The target was the transcriptional regulator TrmB from Archaeoglobales.

Target sequence: MEREIEELFEGEPSFQHILRCVLKLTPSEIEVYLSLHRHPNLGVDELAEIMGKDRSGVYRSLQSLMEKGLVKREYRILKHGGYKYLYIPIPIEELKEKLRSELENWFKKLNEIVEKFSIEESGKVS

Starting nanobody (VHH), numbered sequentially along its chain: EVQLVESGGGLVQAGGSLRLSCVASGITIDDDQLAWYRQPPGNERDWVATIVDEDAQYADSVKGRFTVSRDNAKNTLYLQMNSLEPEDTATYYCWDSDESIWGQGTLVTVSS

All structures and binding outcomes described here were computational predictions, and none was measured experimentally.

## Round 1: T28S

The change T28S, in CDR1 of the nanobody, left the modelled interface about as good as before. Thr28 had made two hydrogen bonds to target Lys79, and serine kept only the one from the backbone. Elsewhere, binder Thr50 and Ser97 lost their hydrogen bonds to target Asn41, and binder Trp95 its packing against target Leu42, at little apparent cost. The starting sequence remained the working design.

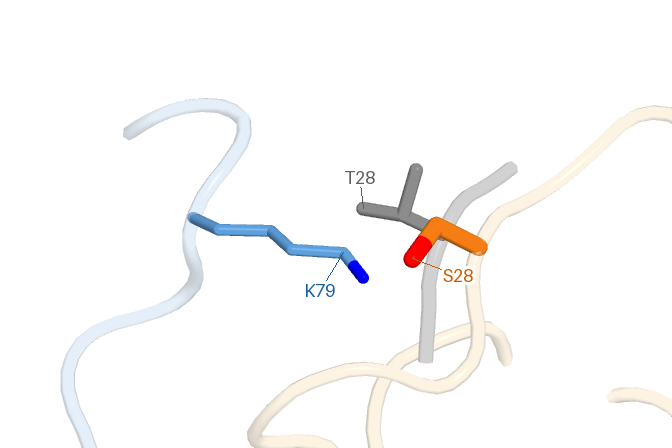
T28S beside target Lys79, with the old side chain in gray, the new one in orange and the target residue in blue. These views use one predicted model apiece and draw its polar contacts as dashes; the text follows the consensus of the predictions, so the two can differ.

## Round 2: D32P

With D32P, also in CDR1, the modelled interface deteriorated sharply. Asp32 had formed a salt bridge with target Lys79, whereas the variant could not be placed reliably on the target. Proline removes the negative charge and restricts the backbone, and either effect may have been responsible. The change was discarded.

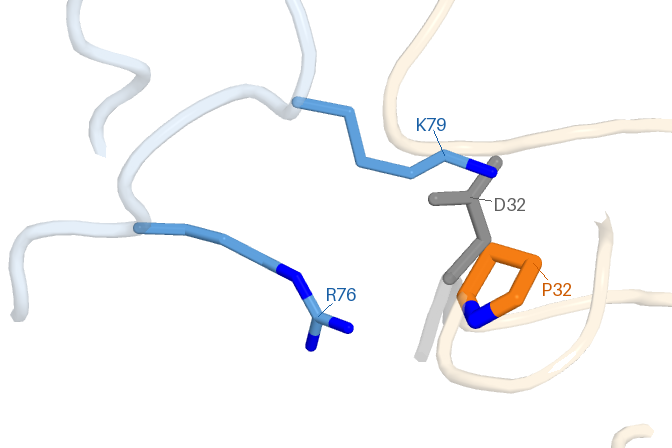
D32P, shown with target Arg76 and Lys79.

## Round 3: D30S/D32F

The CDR1 pair D30S/D32F was expected to reduce affinity greatly and was not kept. Asp30 had only grazed target Lys79, while Asp32 had paired with its charge. No dependable binding geometry emerged for the variant. Losing that salt bridge again was a plausible cause, although the two changes were not separated.

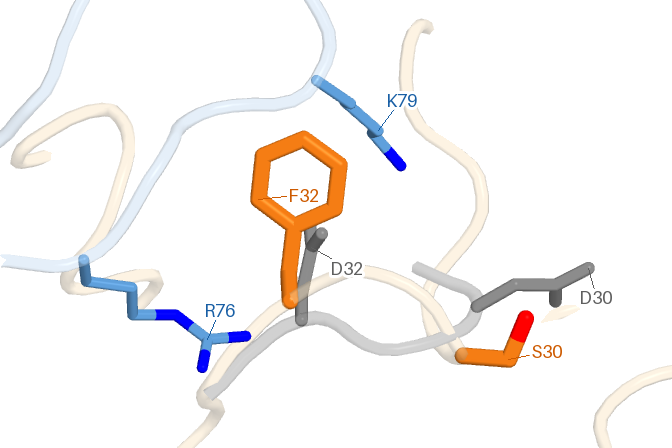
D30S/D32F laid onto the pose of the earlier design, with target Arg76 and Lys79.

## Round 4: W95D

In CDR3, W95D caused a severe deterioration of the modelled interface. Trp95 had rested against target Leu42 and Glu46, and without it the position of the binder became uncertain. Aspartate offers little nonpolar surface to a leucine and would bring a negative charge close to a glutamate, so lost packing and repulsion may both have contributed. Tryptophan was retained.

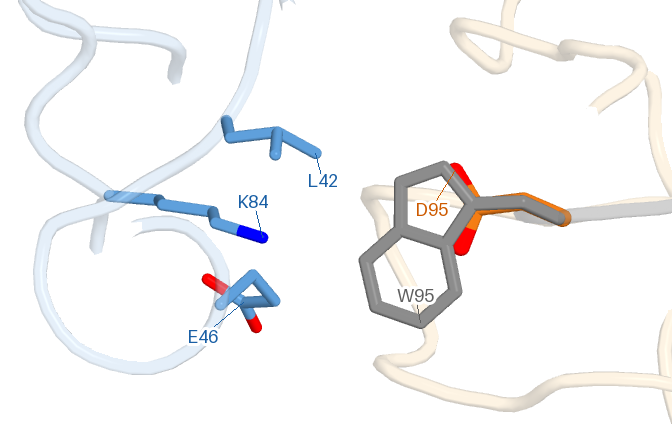
W95D superimposed on the earlier pose, with target Leu42, Glu46 and Lys84.

## Round 5: S97Y

The CDR3 change S97Y was expected to reduce affinity and was set aside. Ser97 had hydrogen-bonded to the backbone of target Asn41 and, through its own backbone, to target Lys84. The tyrosine variant gave no trustworthy arrangement of the two proteins, perhaps because the ring was too bulky for the space that serine had occupied.

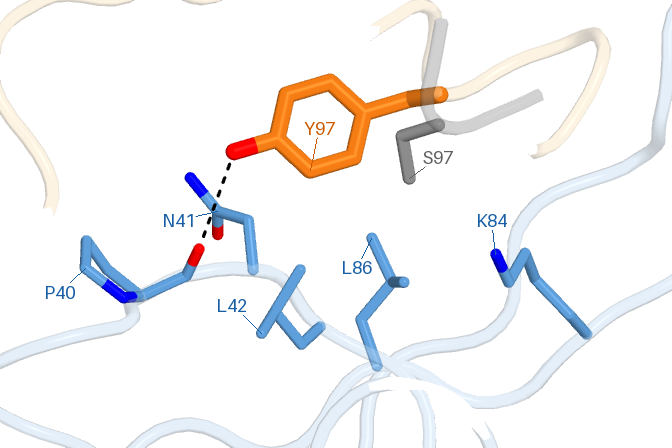
S97Y among target Pro40, Asn41, Leu42, Lys84 and Leu86.

## Round 6: D30Q

Predicted affinity was essentially unchanged by D30Q. Like the aspartate before it, glutamine at this CDR1 position made only glancing contact with target Lys79, which suggested that the charge of Asp30 contributed little. The working design stayed as it was.

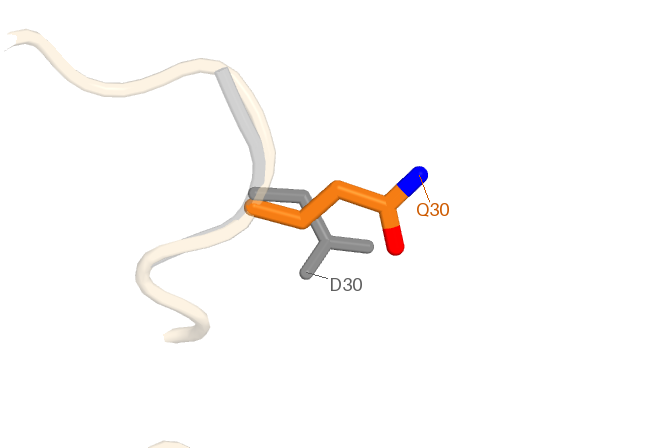
D30Q, with no target residue near enough to be drawn.

## Round 7: I29T/D30R

The modelled interface deteriorated greatly under I29T/D30R, and the pair was dropped. Both CDR1 residues had been marginal neighbours of target Lys79, so lost contacts did not explain why the variant lacked a reliable placement. Arginine may have repelled the lysine, or threonine may have supported the loop less well than isoleucine.

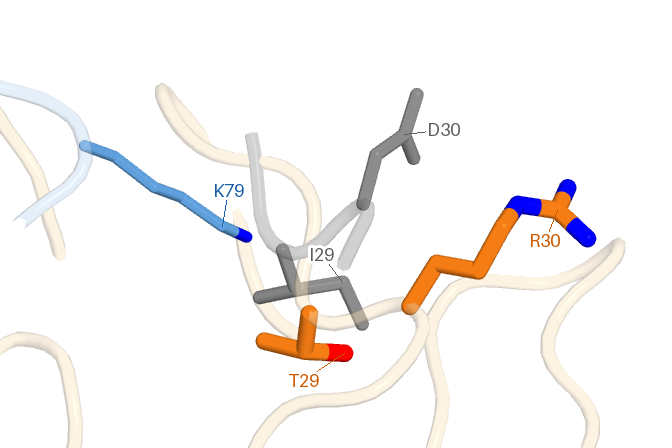
I29T/D30R near target Lys79.

## Round 8: S100N

With S100N, in CDR3, the modelled interface improved. Ser100 had hydrogen-bonded to target Lys84, whereas Asn100 lay in light contact with target Glu46 and Glu49. Elsewhere, binder Tyr37 and Gln57 gained hydrogen bonds to target His39 and Asn41, respectively, while binder Thr50 and Ser97 lost theirs to Asn41. The weak contacts of the asparagine did not account for the gain, which may have come from this wider rearrangement. The variant became the working design.

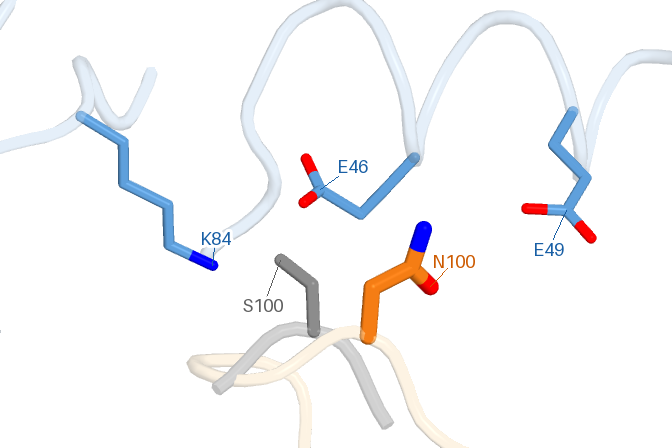
S100N, shown with target Glu46, Glu49 and Lys84.

## Round 9: S97P/D98T

Two adjacent CDR3 changes, S97P/D98T, were expected to reduce affinity severely. In the working design, the backbone of Ser97 hydrogen-bonded to target Lys84, and Asp98 formed salt bridges with target Arg76 and Lys84 while packing against Arg76 and Leu78. The variant had no well-defined binding mode. Threonine cannot make those salt bridges, and proline may have distorted the loop, but their shares could not be assigned. Neither was carried forward.

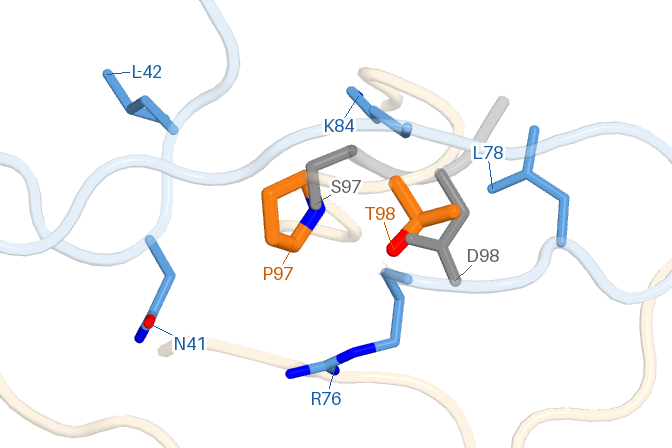
S97P/D98T with target Asn41, Leu42, Arg76, Leu78 and Lys84.

## Round 10: D98G

The single change D98G made the modelled interface deteriorate steeply and was rejected. Glycine removed the side chain that had bridged target Arg76 and Lys84 and leaned on Leu78, and the complex could no longer be modelled with confidence. Asp98 thus appeared important in its own right, although added loop flexibility could also have played a part.

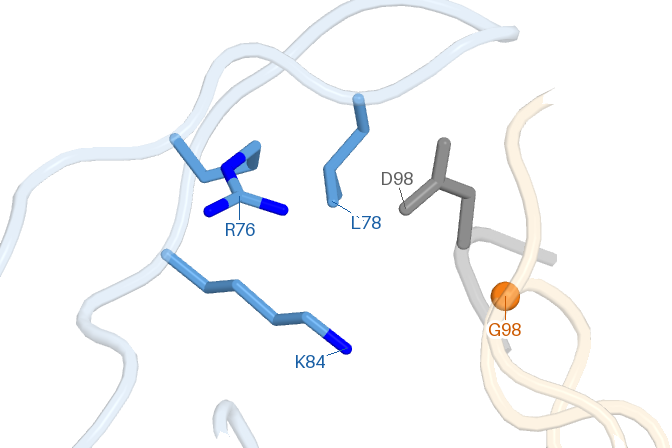
D98G beside target Arg76, Leu78 and Lys84.

## Round 11: Q33H

A reduction in affinity was predicted for Q33H, in CDR1. Gln33 had packed against target Asn41 and hydrogen-bonded to its backbone, whereas histidine packed against and bonded to target Arg76. Binder Asp30 also gained a salt bridge with target Lys79, and binder Tyr37 and Trp47 gained packing against target His39 and Arg38, respectively. These additions apparently did not make up for the lost contact with Asn41, and glutamine was kept.

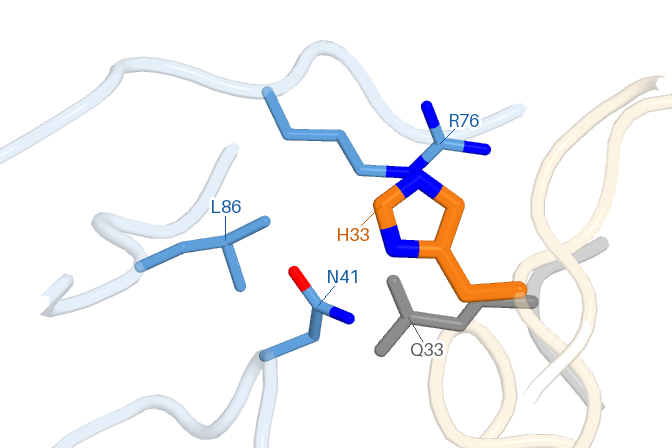
Q33H with target Asn41, Arg76 and Leu86.

## Round 12: D98Q

After D98Q, the modelled interface deteriorated drastically, and the variant had no credible placement. Glutamine can still form hydrogen bonds, but it is longer than aspartate and lacks the charge that had paired with target Arg76 and Lys84. Together with the glycine and threonine variants, this suggested that the site needed a negative charge and that polarity alone was insufficient. Asp98 stayed in the working design.

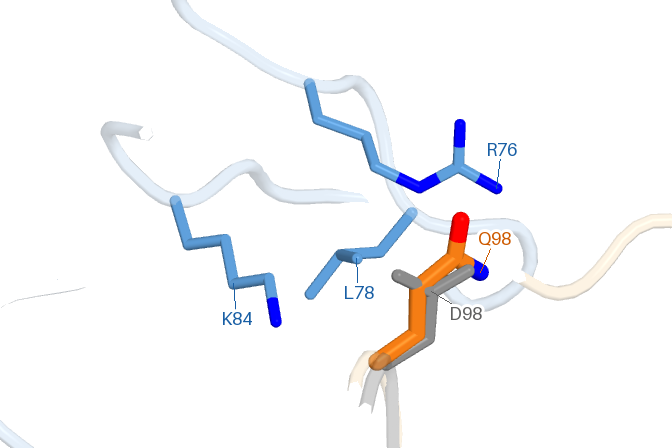
D98Q overlaid on the earlier design's pose, with target Arg76, Leu78 and Lys84.

## Round 13: D31G/S97V

The combination D31G/S97V, spanning CDR1 and CDR3, was expected to enhance affinity. Gly31 preserved the backbone hydrogen bond that Asp31 had made to target Arg76. Val97 gave up the backbone bond to target Lys84 and only brushed Leu42, Glu46 and Lys84, while binder Asp30 gained a backbone hydrogen bond to target Lys79.

Glycine may have let CDR1 settle more favourably, and a compact valine may have fitted where tyrosine had not. Neither change was tested alone, so neither could take the credit. Both joined S100N in the working design.

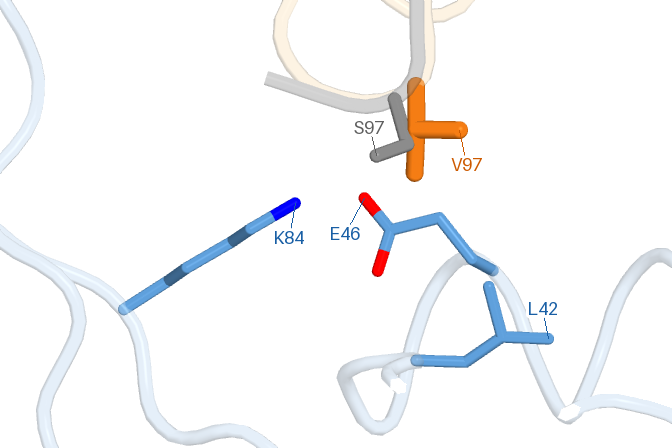
S97V, shown with target Leu42, Glu46 and Lys84.

## Round 14: G31D/D32R

When G31D/D32R was introduced into CDR1, the modelled interface deteriorated. Position 31 kept its backbone bond to target Arg76, but Arg32 exchanged the packing and salt bridge with target Lys79 for a hydrogen bond to target His80. Binder Thr28 and Asp30 lost their backbone bonds to Lys79, although Asp30 gained a salt bridge with it and binder Val97 a backbone bond to target Lys84.

Charge reversal beside Lys79 was a likely cause, consistent with the earlier replacements of Asp32, but the loss of Gly31 may also have mattered. The pair was not adopted.

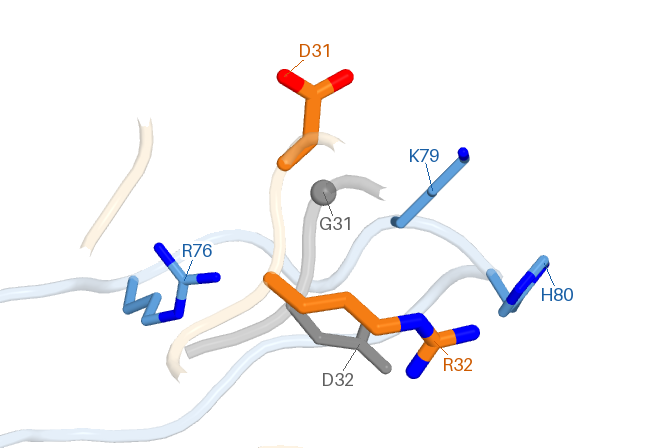
G31D/D32R with target Arg76, Lys79 and His80.

## Round 15: D30L

D30L made no appreciable difference to expected affinity and was not retained. Leucine only skimmed target Lys79, losing the backbone hydrogen bond made by Asp30, and binder Thr28 also lost a hydrogen bond to that lysine. As with glutamine earlier, position 30 appeared to tolerate an uncharged side chain.

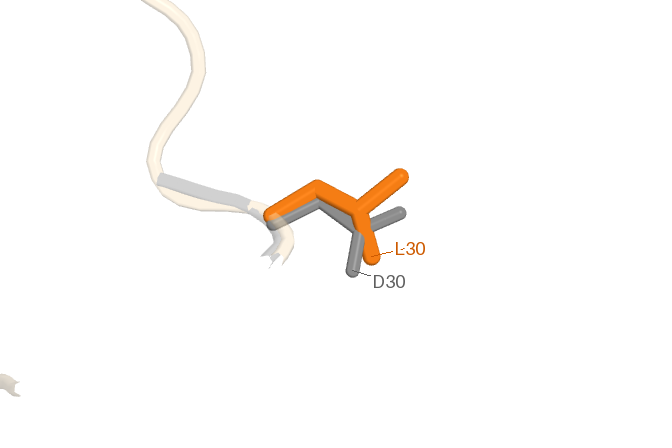
D30L, with no target residue within drawing distance.

## Round 16: E54D/E99D

The modelled interface held steady with E54D/E99D. Position 54, in CDR2, had no persistent target contact with either side chain. In CDR3, Glu99 had made faint contact with target Lys79 and His80, which the shorter aspartate did not maintain. Both changes conserved charge at peripheral positions, probably explaining their lack of effect, and the working design was left unaltered.

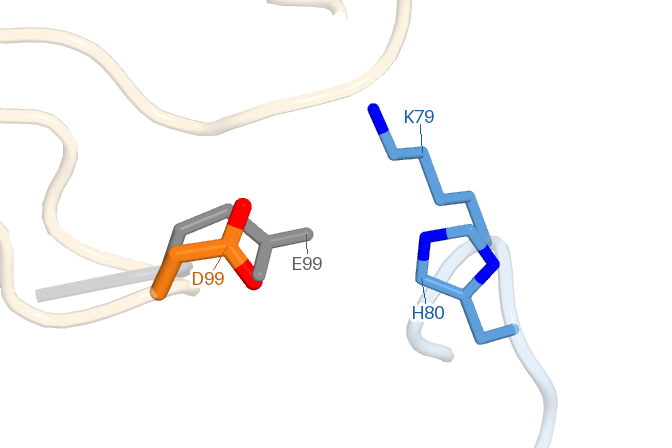
E99D near target Lys79 and His80.

## The resulting design and the preferences of the target

The best design overall was that of round 13, which carried D31G/S97V/S100N. Its interface was modelled with confidence and was greatly improved over that of the starting nanobody.

Final sequence: EVQLVESGGGLVQAGGSLRLSCVASGITIDGDQLAWYRQPPGNERDWVATIVDEDAQYADSVKGRFTVSRDNAKNTLYLQMNSLEPEDTATYYCWDVDENIWGQGTLVTVSS

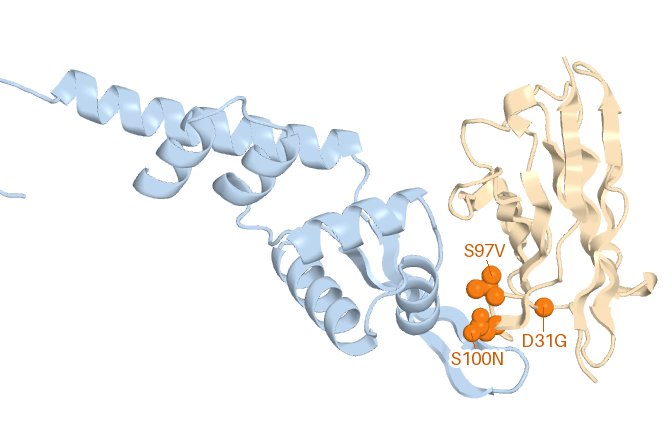
The whole final complex, with the target in pale blue, the binder in pale orange and the side chains that differ from the start (D31G/S97V/S100N) as orange spheres.

The predictions favoured a binder that met the basic residues of the target with two well-placed aspartates. Asp98 bridged Arg76 and Lys84 on the target's strands, and Asp32 paired with Lys79 in the loop between them. Every variant that replaced either aspartate fared worse, usually by a wide margin. Backbone hydrogen bonds from binder positions 28, 30 and 31 supported this region, and their side chains were more negotiable: serine was tolerated at 28, glutamine or leucine at 30, and glycine at 31.

The neighbouring target surface was covered by aromatic side chains. Binder Trp95 lay against target Leu42, Glu46 and Ile50, while in the framework Tyr37 met target His39 and Ile50, Trp47 met Pro40, and Trp102 met Ile50. Of these, only Trp95 was tested. Neutral amides supplied further hydrogen bonds, from binder Gln33 and Gln57 to target Asn41 and from binder Asn100 to target Glu49.

Overall, the predictions favoured keeping Asp32, Gln33, Trp95 and Asp98, together with asparagine at 100 and the combination of glycine at 31 with a compact valine at 97. They weighed against removing the negative charge at 32 or 98, exchanging the aromatic ring at 95 for an acid, placing histidine at 33, or putting a residue as large as tyrosine at 97.